The target here is an integron gene cassette protein from bacteria, and the binder is an antibody Fv, a heavy chain (H:) paired with a light chain (L:). All structures and binding changes below come from a computer model judging predicted interfaces, not from experiments, so whether any of these designs really binds is unknown.

Target sequence: MTRPISSIEATVLENAVRIGAVGNLSPETVASIRQLSVTATCKCGCATVWFGPKGDAAKGSIAAEACGTWNGVTIDIIVWCTDGQIVGLEVVGAGKVGLPDPTSVRSMEQWFQAP
Starting binder sequence, heavy chain then light chain: VH: QVQLQESGPGLVKPSETLSLTCTVSGGSGFSDKFLWGWIRQPPGKGLEWIGSISVNGFALYNPSLKSRVTISVDTSKNQFSLKMNSMTAADTAVYYCARWYIRPRSDTNKRVSVSIDYWGQGTLVTVSS VL: QSALTQPPSVSGAPGQRVAISCTGSSANIGYGRRVHWYQQLPRTAPKLLIYGNNQRASGVPDRFSGSQSGTSASLVITGLQPEDEADYFCQSFFLSLERFVFGTGTKVTVL

Backbone model:
């Protein structure tokens, strides 16, 4: 089942790419984030979402890496790409976590430096 | 260059508090590019991270030890310290102080790396009645 | 406690190649993709050998190399020498657990 990317999902994804870019995403790919379709979700109930027909990161590489906060819990934010296209927004935490607050998105360097 | 030297007692009785100090000499001193902390190694065993702290007070502790560990920094003395309460025989180990360098991104390495670039020589702490 | 598994020991004759694996207990190594390696010579403190998966620390000979793929990292020693006999530890940071994690350690024996 597919659905459009939500506004909050798109904002988290855009912030993670801007702040934590690791790979080469074209400006066109970044500009098209809000047109992505969610094609799969995590069965665990966390906020991880996948895009496009493949629906997983099995062959992907990391396009961006950031962290954020969900309900006071630090979470990892990983943007996956395959062939220059964004295929996933993964959130990883201690247990089942939701989408981080878009304003809490920071780089790994910033996380180690800020109290 | 930078040198780290542990000091403190080598023998601690069960239930007592361990207090260790690491004196930092050479290099740039304390700055926000580094974390400072402690690692231990029981005789013949592996390395266990205890905790790390920045000069700004941002601290991380190993969850299994967090309830009895405190790390603090005294920049005026170029020192940081470890206190560990309620010592048991299982806490017998070599204790190392260490510095982590928060490496910025570069053209060839576009992800932040945080690694230990300097270790103290280690001090054996034995917990024995 | 440790989520990074290494073989307990490996061995080789002088001049040979040995490899040491470092494997996460789940997808952790892929998440903590910055794996660092430390060498601990007998009765000494560890020292940094490789950082950021594959970058040699200052003064480390080029016969030491590191790599990362999937959920595993690897340290390779080519042209093994007697002074390479030591314990080797991988290490990463797991952001979601807010902790630094060392591998279980590997003893390299030179025959």
């Amino acid at each position: 089942m597919t659905r459009p990317i939500s506004s909050i999902e798109a904002t988290v994804l855009e912030n993670a790419v801007r702040i934590g870019a690791v790979g080469n995403l074209s400006p066109e790919t970044v500009a098209s984030i809000r047109q992505l379709s969610v094609t799969a979700t995590c069965k665990c109930g966390c906020a991880t979402v996948w895009f496009g027909p493949k629906g997983d990161a099995a062959k992907g590489s990391i396009a961006a890496e950031a962290c954020g906060t969900w309900n006071g819990v630090t979470i990892d934010i990983i943007v996956w790409c395959t062939d220059g296209q964004i295929v996933g927004l993964e959130v990883v935490g201690a247990g089942k976590v939701g989408l981080p607050d878009p304003t809490s998105v920071r780089s790994m360097e910033q996380w180690f430096q800020a109290p | 260059q930078v040198q780290l030297q542990e000091s403190g007692p080598g023998l601690v009785k069960p239930s007592e508090t361990l207090s260790l100090t690491c004196t930092v000499s050479g290099g740039s001193g304390f700055s926000d590019k580094f974390l400072w902390g402690w690692i231990r190694q029981p005789p013949g065993k592996g390395l266990e991270w205890i905790g790390s702290i920045s000069v700004n007070g941002f601290a991380l502790y190993n969850p299994s030890l967090k309830s009895r560990v405190t790390i603090s920094v005294d920049t005026s003395k170029n020192q940081f310290s470890l206190k560990m309460n309620s010592m048991t025989a299982a806490d017998t180990a070599v204790y190392y102080c260490a510095r982590w360098y928060i490496r910025p991104r570069s053209d060839t390495n576009k992800r932040v790396s945080v690694s230990i670039d300097y270790w103290g020589q280690g001090t054996l702490v034995t917990v024995s009645s | 406690q440790s989520a990074l598994t290494q073989p307990p020991s490996v061995s080789g004759a002088p001049g040979q190649r040995v490899a040491i694996s470092c494997t996460g207990s789940s997808a952790n190594i892929g998440y903590g993709r910055r794996v660092h390696w430390y060498q601990q010579l007998p009765r000494t403190a560890p020292k940094l050998l490789i950082y950021g998966n594959n970058q040699r620390a200052s003064g480390v000979p080029d016969r030491f190399s590191g790599s990362q793929s999937g959920t595993s990292a690897s340290l390779v020693i080519t042209g093994l020498q007697p002074e390479d006999e030591a314990d080797y530890f991988c290490q990463s940071f797991f952001l979601s657990l807010e902790r630094f994690v060392f591998g279980t350690g590997t003893k390299v024996t030179v025959l």

Residues are numbered sequentially along each chain. A prefix marks a binder residue; target residues are called target.

In the starting model, the binder sits over a greasy patch with charged edges. H:Phe58, L:Phe93 and L:Phe100 pack around target Trp111 and Phe112, and L:Leu95 lies against Trp111 and its surroundings. Toward the edges, H:Arg111 forms a salt bridge with target Glu65, and L:Glu98 hydrogen-bonds to target Thr74. Each variant below is compared with the parent sequence, the best design so far. A variant predicted to bind better becomes the new parent; otherwise the parent stands.

Say whether H:D32L + H:V112T, in CDR-H1 and CDR-H3, raises binding.

Prediction: It does, plainly, and both mutations carry forward. H:Asp32 only grazes target Gln113, whereas H:Leu32 packs on it and adds a backbone hydrogen bond. H:Val112 packs on target Glu109; H:Thr112 shifts to Met108 and makes a backbone hydrogen bond to Glu65. The new contacts probably help, though the pair can't be split.

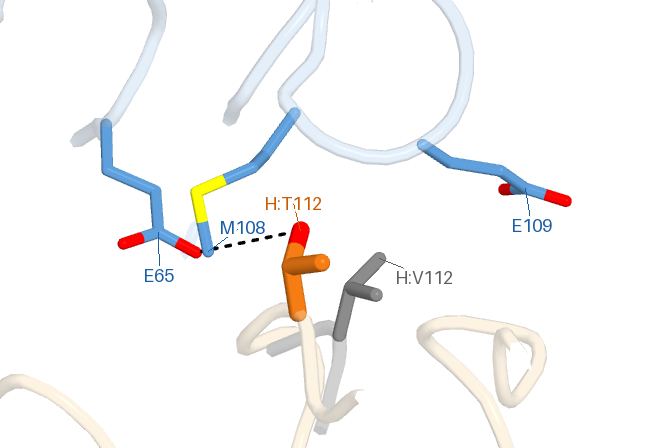
Close-up of H:V112T, with the old side chain gray, the new one orange, and target Glu65, Met108 and Glu109 blue. These views use one predicted model apiece and draw its polar contacts as dashes; the text goes by what most predictions agree on, which may be fewer bonds.

Evaluate H:I102A + H:T112A, both in CDR-H3: better binder, worse binder, or equivalent?

Prediction: Worse binder, by a wide margin. In the parent, H:Ile102 packs on target Glu109 and Phe112, while H:Thr112 touches Met108 and bonds to Glu65 through its backbone. The model finds no dependable pose for the variant, so its new contacts can't be read. Lost greasy bulk at H:102 is one plausible reason.

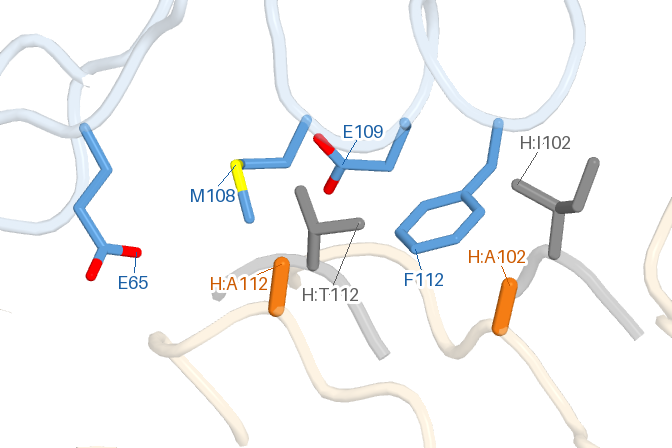
Close-up of H:I102A and H:T112A, with target Glu65, Met108, Glu109 and Phe112.

L:G32L, in CDR-L1: keep or toss, binding-wise?

Prediction: Keep; binding improves, and L:Leu32 joins the parent sequence. Neither the old glycine nor the new leucine steadily touches the target. The changes appear next door: L:Tyr31 gains a hydrogen bond to target Lys59 and packing on Trp80, and L:Arg33 now packs on Ile62. The leucine may favor a better loop shape, but the contacts don't prove it.

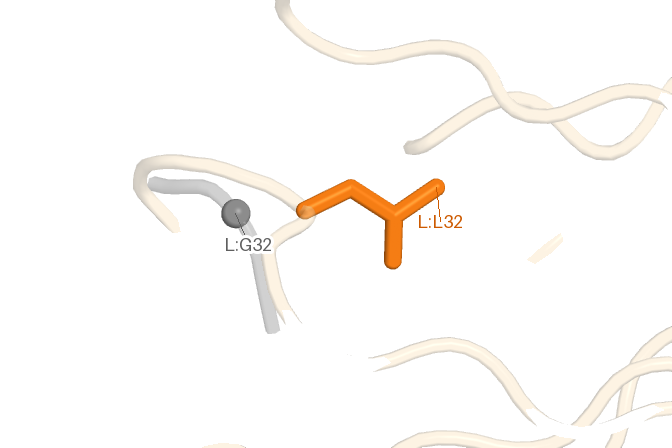
Close-up of L:G32L, where no target residue is close enough to be drawn.

Could you give a verdict on H:S106T, in CDR-H3: a help, a hindrance, or neither for binding the target?

Prediction: Neither, really. Serine and threonine alike make no steady contact with the target here. H:Lys110 loses its packing on target Val22, with no visible cost. One extra methyl group away from the interface probably has little to act on.

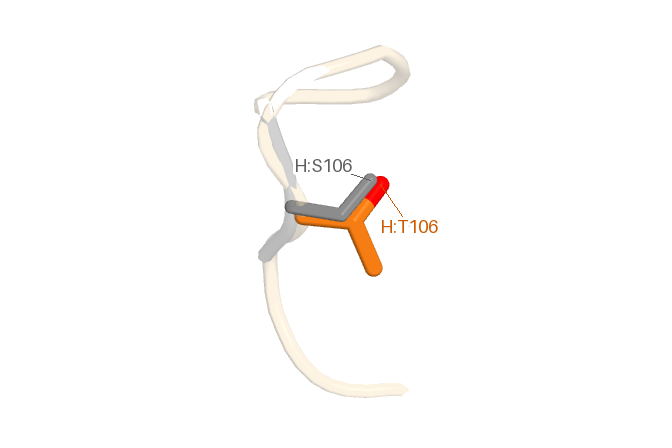
Close-up of H:S106T, where no target residue is close enough to be drawn.

If H:I102N + L:R33N, in CDR-H3 and CDR-L1, were adopted, would it be worth keeping for binding purposes?

Prediction: No, binding declines sharply with it. H:Asn102 hydrogen-bonds to the backbone of target Glu109 but gives up Phe112. L:Arg33 had salt bridges to target Glu65 and Asp76; L:Asn33 keeps only a hydrogen bond to Glu65. Losing a greasy side chain and a positive charge together likely hurts, but the shares are unknown.

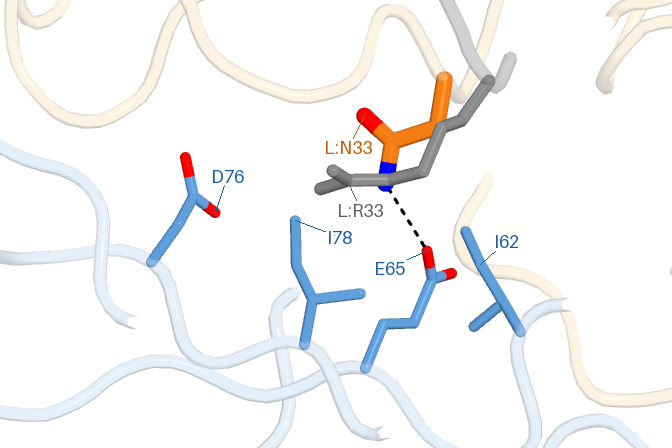
Close-up of L:R33N, with target Ile62, Glu65, Asp76 and Ile78.

Does H:I102G + H:K110R, both in CDR-H3, push the predicted affinity of the binder up or down?

Prediction: Down, and a long way. H:Ile102 packs on target Glu109 and Phe112, and H:Lys110 on Val22. Once again the variant has no reliable modelled pose, so its contacts can't explain the drop. Glycine has no side chain to cover Phe112, which may matter, but this pair alone cannot assign the blame.

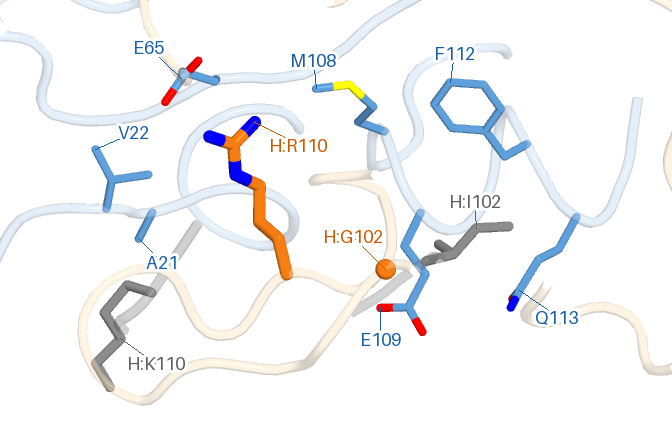
Close-up of H:I102G and H:K110R laid onto the parent's pose, with target Ala21, Val22, Glu65, Met108, Glu109, Phe112 and Gln113.

Say whether H:L32G + L:R33S, in CDR-H1 and CDR-L1, raises binding.

Prediction: It doesn't; it lowers it. H:Gly32 loses the backbone hydrogen bond to target Gln113, and H:Asn56 drops its own bond to that residue's backbone. L:Ser33 merely brushes Glu65, where L:Arg33 had salt bridges to both Glu65 and Asp76. The missing positive charge is a likely contributor, though H:L32G may share the blame.

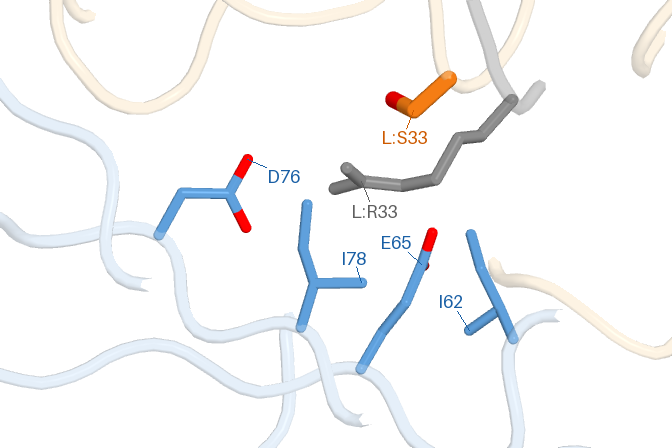
Close-up of L:R33S, with target Ile62, Glu65, Asp76 and Ile78.

Evaluate H:L32I + H:T112A, in CDR-H1 and CDR-H3: better binder, worse binder, or equivalent?

Prediction: Equivalent. H:Ile32 gives up the backbone hydrogen bond to target Gln113 but packs on that residue. H:Ala112 still packs on Glu109, as H:Thr112 did. Both replacements keep a nonpolar surface in place, which may be enough here.

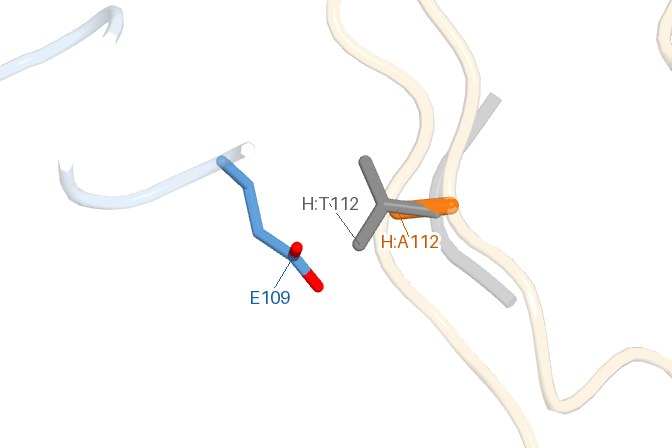
Close-up of H:T112A, with target Glu109.

H:F58I + L:E98F, in CDR-H2 and CDR-L3: keep or toss, binding-wise?

Prediction: Toss; binding worsens greatly. H:Phe58 spans target Trp111, Phe112 and Pro115, but H:Ile58 holds only Phe112. L:Phe98 still packs on Thr74 and Trp111, yet cannot replace the hydrogen bond L:Glu98 made to Thr74. Lost aromatic surface and a lost polar contact both fit the drop, and the pair doesn't separate them.

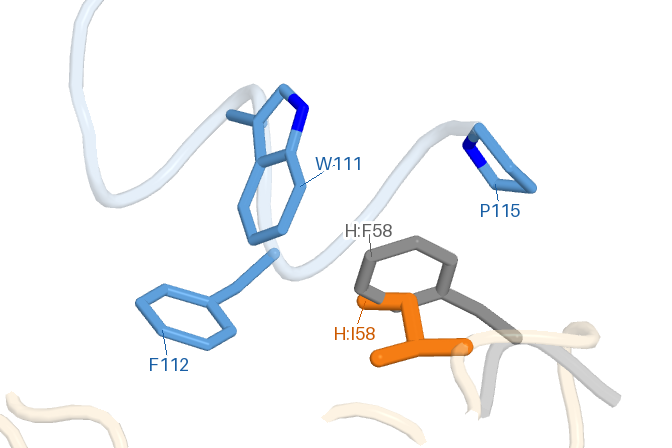
Close-up of H:F58I, with target Trp111, Phe112 and Pro115.

What's the verdict on H:T112I + L:E98D, in CDR-H3 and CDR-L3: a help, a hindrance, or neither for binding the target?

Prediction: A hindrance, and a large one. H:Ile112 actually adds Met108 to its packing on target Glu109. L:Asp98 keeps the negative charge but is shorter than glutamate, and it loses Thr74 altogether, touching only Trp111. That lost reach is a reasonable suspect, although H:Ile102 also comes off Phe112.

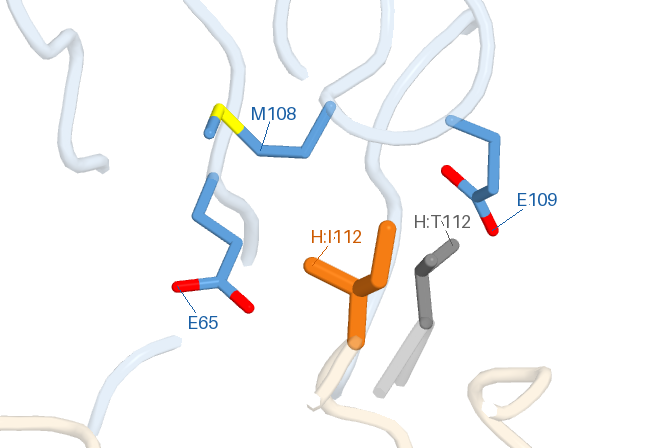
Close-up of H:T112I, with target Glu65, Met108 and Glu109.

If H:P104L + L:Y31N, in CDR-H3 and CDR-L1, were adopted, would it be worth keeping?

Prediction: No, binding declines with it. H:Leu104 packs on target Glu109, which H:Pro104 only skims. On the other side, L:Tyr31 had a hydrogen bond to Lys59 and packing on Trp80, and L:Asn31 just grazes Lys59. Losing the aromatic ring probably outweighs the new leucine contact.

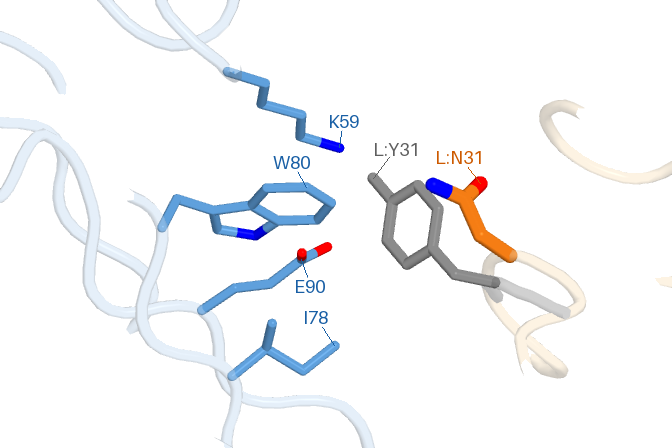
Close-up of L:Y31N, with target Lys59, Ile78, Trp80 and Glu90.

Is the predicted affinity pushed up or down by H:S106T + H:K110P, both in CDR-H3?

Prediction: Neither direction, it seems. H:106 still has no steady target contact, and H:Pro110 packs on target Val22 just as H:Lys110 did. The lysine's charge therefore looks dispensable in this setting.

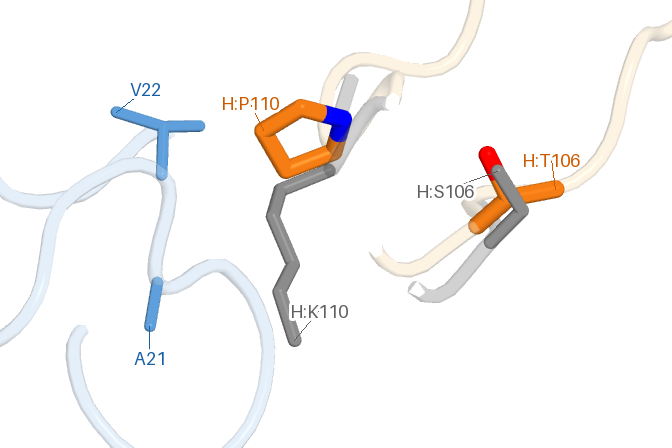
Close-up of H:S106T and H:K110P, with target Ala21 and Val22.

Say whether H:T112W + L:S96D, in CDR-H3 and CDR-L3, raises binding.

Prediction: It doesn't; it lowers it. H:Trp112 reaches more of the target, packing on Glu65, Met108 and Phe112, so contact alone doesn't explain the result. L:Asp96 keeps Gly93 but loses Val92, and L:Tyr31 loses its hydrogen bond to Lys59. A charge beside nonpolar Val92 may be unwelcome, but the tryptophan could equally be at fault.

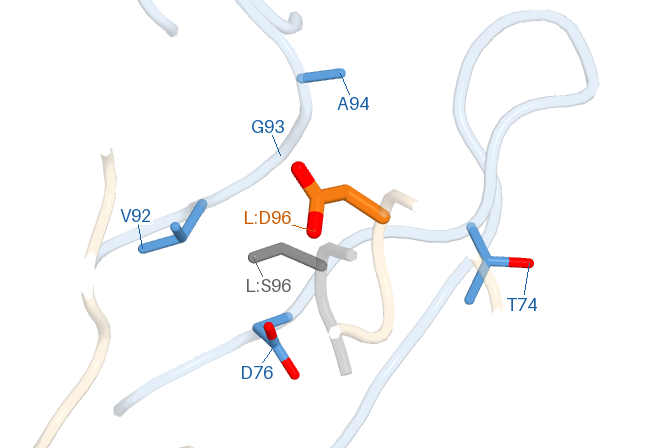
Close-up of L:S96D, with target Thr74, Asp76, Val92, Gly93 and Ala94.

Evaluate H:K110R + L:R33Q, in CDR-H3 and CDR-L1: better binder, worse binder, or equivalent?

Prediction: Worse binder, by a lot. H:Arg110 only brushes target Val22. L:Gln33 skims Ile62, and the salt bridges from L:Arg33 to Glu65 and Asp76 are gone. L:Tyr31 also loses Lys59 and Trp80. Glutamine is polar but uncharged, so it can't replace those salt bridges, a likely part of the loss.

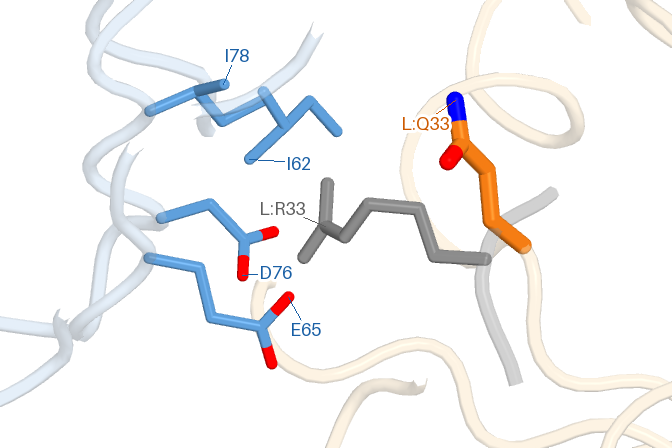
Close-up of L:R33Q, with target Ile62, Glu65, Asp76 and Ile78.

H:K110R + H:T112S, both in CDR-H3: keep or toss, binding-wise?

Prediction: Either. Binding is unaffected. H:Arg110 packs on target Val22 and adds hydrogen bonds to Asn24 and the backbone of Gly23. Against that, H:Ser112 only grazes Met108 and Glu109, and H:Arg111 comes off Val22. Gains and losses may cancel out.

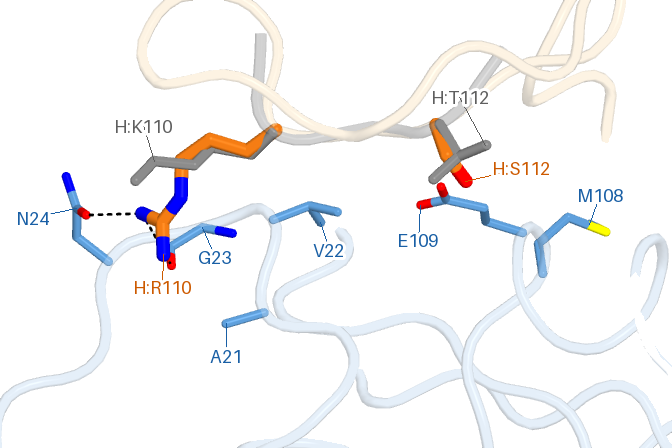
Close-up of H:K110R and H:T112S, with target Ala21, Val22, Gly23, Asn24, Met108 and Glu109.

And H:N109S + L:S96A, in CDR-H3 and CDR-L3: a help, a hindrance, or neither for binding the target?

Prediction: A help, and both mutations enter the parent sequence. H:109 has no steady target contact before or after, and L:Ala96 packs on target Val92 and Gly93 just as L:Ser96 did. Elsewhere, L:Tyr31 gains a hydrogen bond to Glu90 and H:Thr112 packs on Met108. Alanine may suit the nonpolar neighbors better, but the direct contacts don't settle it.

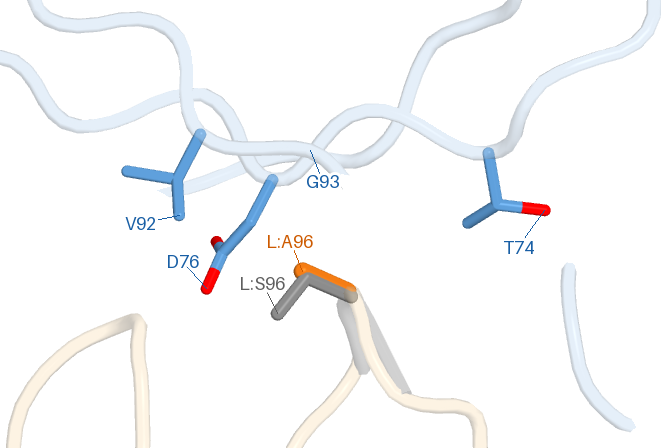
Close-up of L:S96A, with target Thr74, Asp76, Val92 and Gly93.

That last variant is the overall best, predicted to bind far better than the starting design. It carries H:D32L, H:V112T, H:N109S, L:G32L and L:S96A.

Final binder sequence, heavy chain then light chain: VH: QVQLQESGPGLVKPSETLSLTCTVSGGSGFSLKFLWGWIRQPPGKGLEWIGSISVNGFALYNPSLKSRVTISVDTSKNQFSLKMNSMTAADTAVYYCARWYIRPRSDTSKRTSVSIDYWGQGTLVTVSS VL: QSALTQPPSVSGAPGQRVAISCTGSSANIGYLRRVHWYQQLPRTAPKLLIYGNNQRASGVPDRFSGSQSGTSASLVITGLQPEDEADYFCQSFFLALERFVFGTGTKVTVL

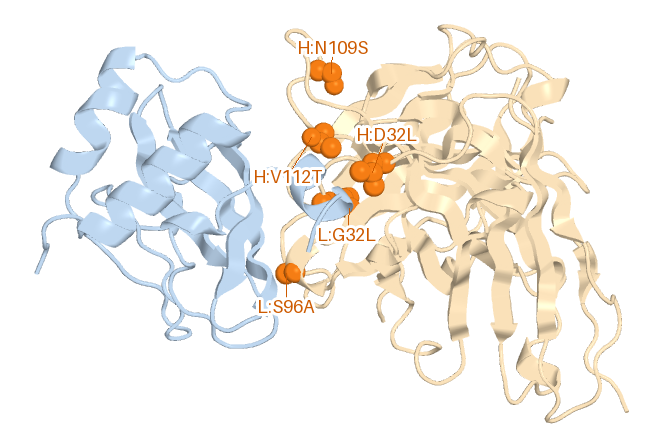
The whole final complex, with the target pale blue, the binder pale orange, and the side chains that differ from the start as orange spheres.

What does this target want from a binder? The predictions favor greasy, partly aromatic cover over target Trp111 and Phe112, with charged or polar partners around it. H:102 seems to need a bulky nonpolar side chain: alanine, glycine and asparagine all come with large losses, though always beside a second mutation. H:58 looks best as phenylalanine, on the evidence of one pair.

At L:33, arginine is favored for target Glu65 and Asp76; asparagine, serine and glutamine all appear in weaker variants. L:98 favors glutamate, since both replacements lose the hydrogen bond to Thr74, and L:31 favors tyrosine. These, too, were tested only in pairs.

H:32 appears to suit leucine, with isoleucine tolerated and glycine doubtful. H:112 accepts small residues such as threonine, serine or alanine in some pairings, while isoleucine and tryptophan appear only in weaker ones. L:96 seems to prefer something small and uncharged. H:106 and H:110 are forgiving, so they offer little leverage. L:G32L, tested alone, is a reminder that a residue can help without touching the target.

Above all, the predictions advise against trimming H:Ile102 or removing the charge at L:Arg33. H:Leu35, H:Leu60, H:Arg111, L:Phe93, L:Leu95 and L:Phe100 also line the modelled interface, but none was varied, so their importance is inferred from contacts alone.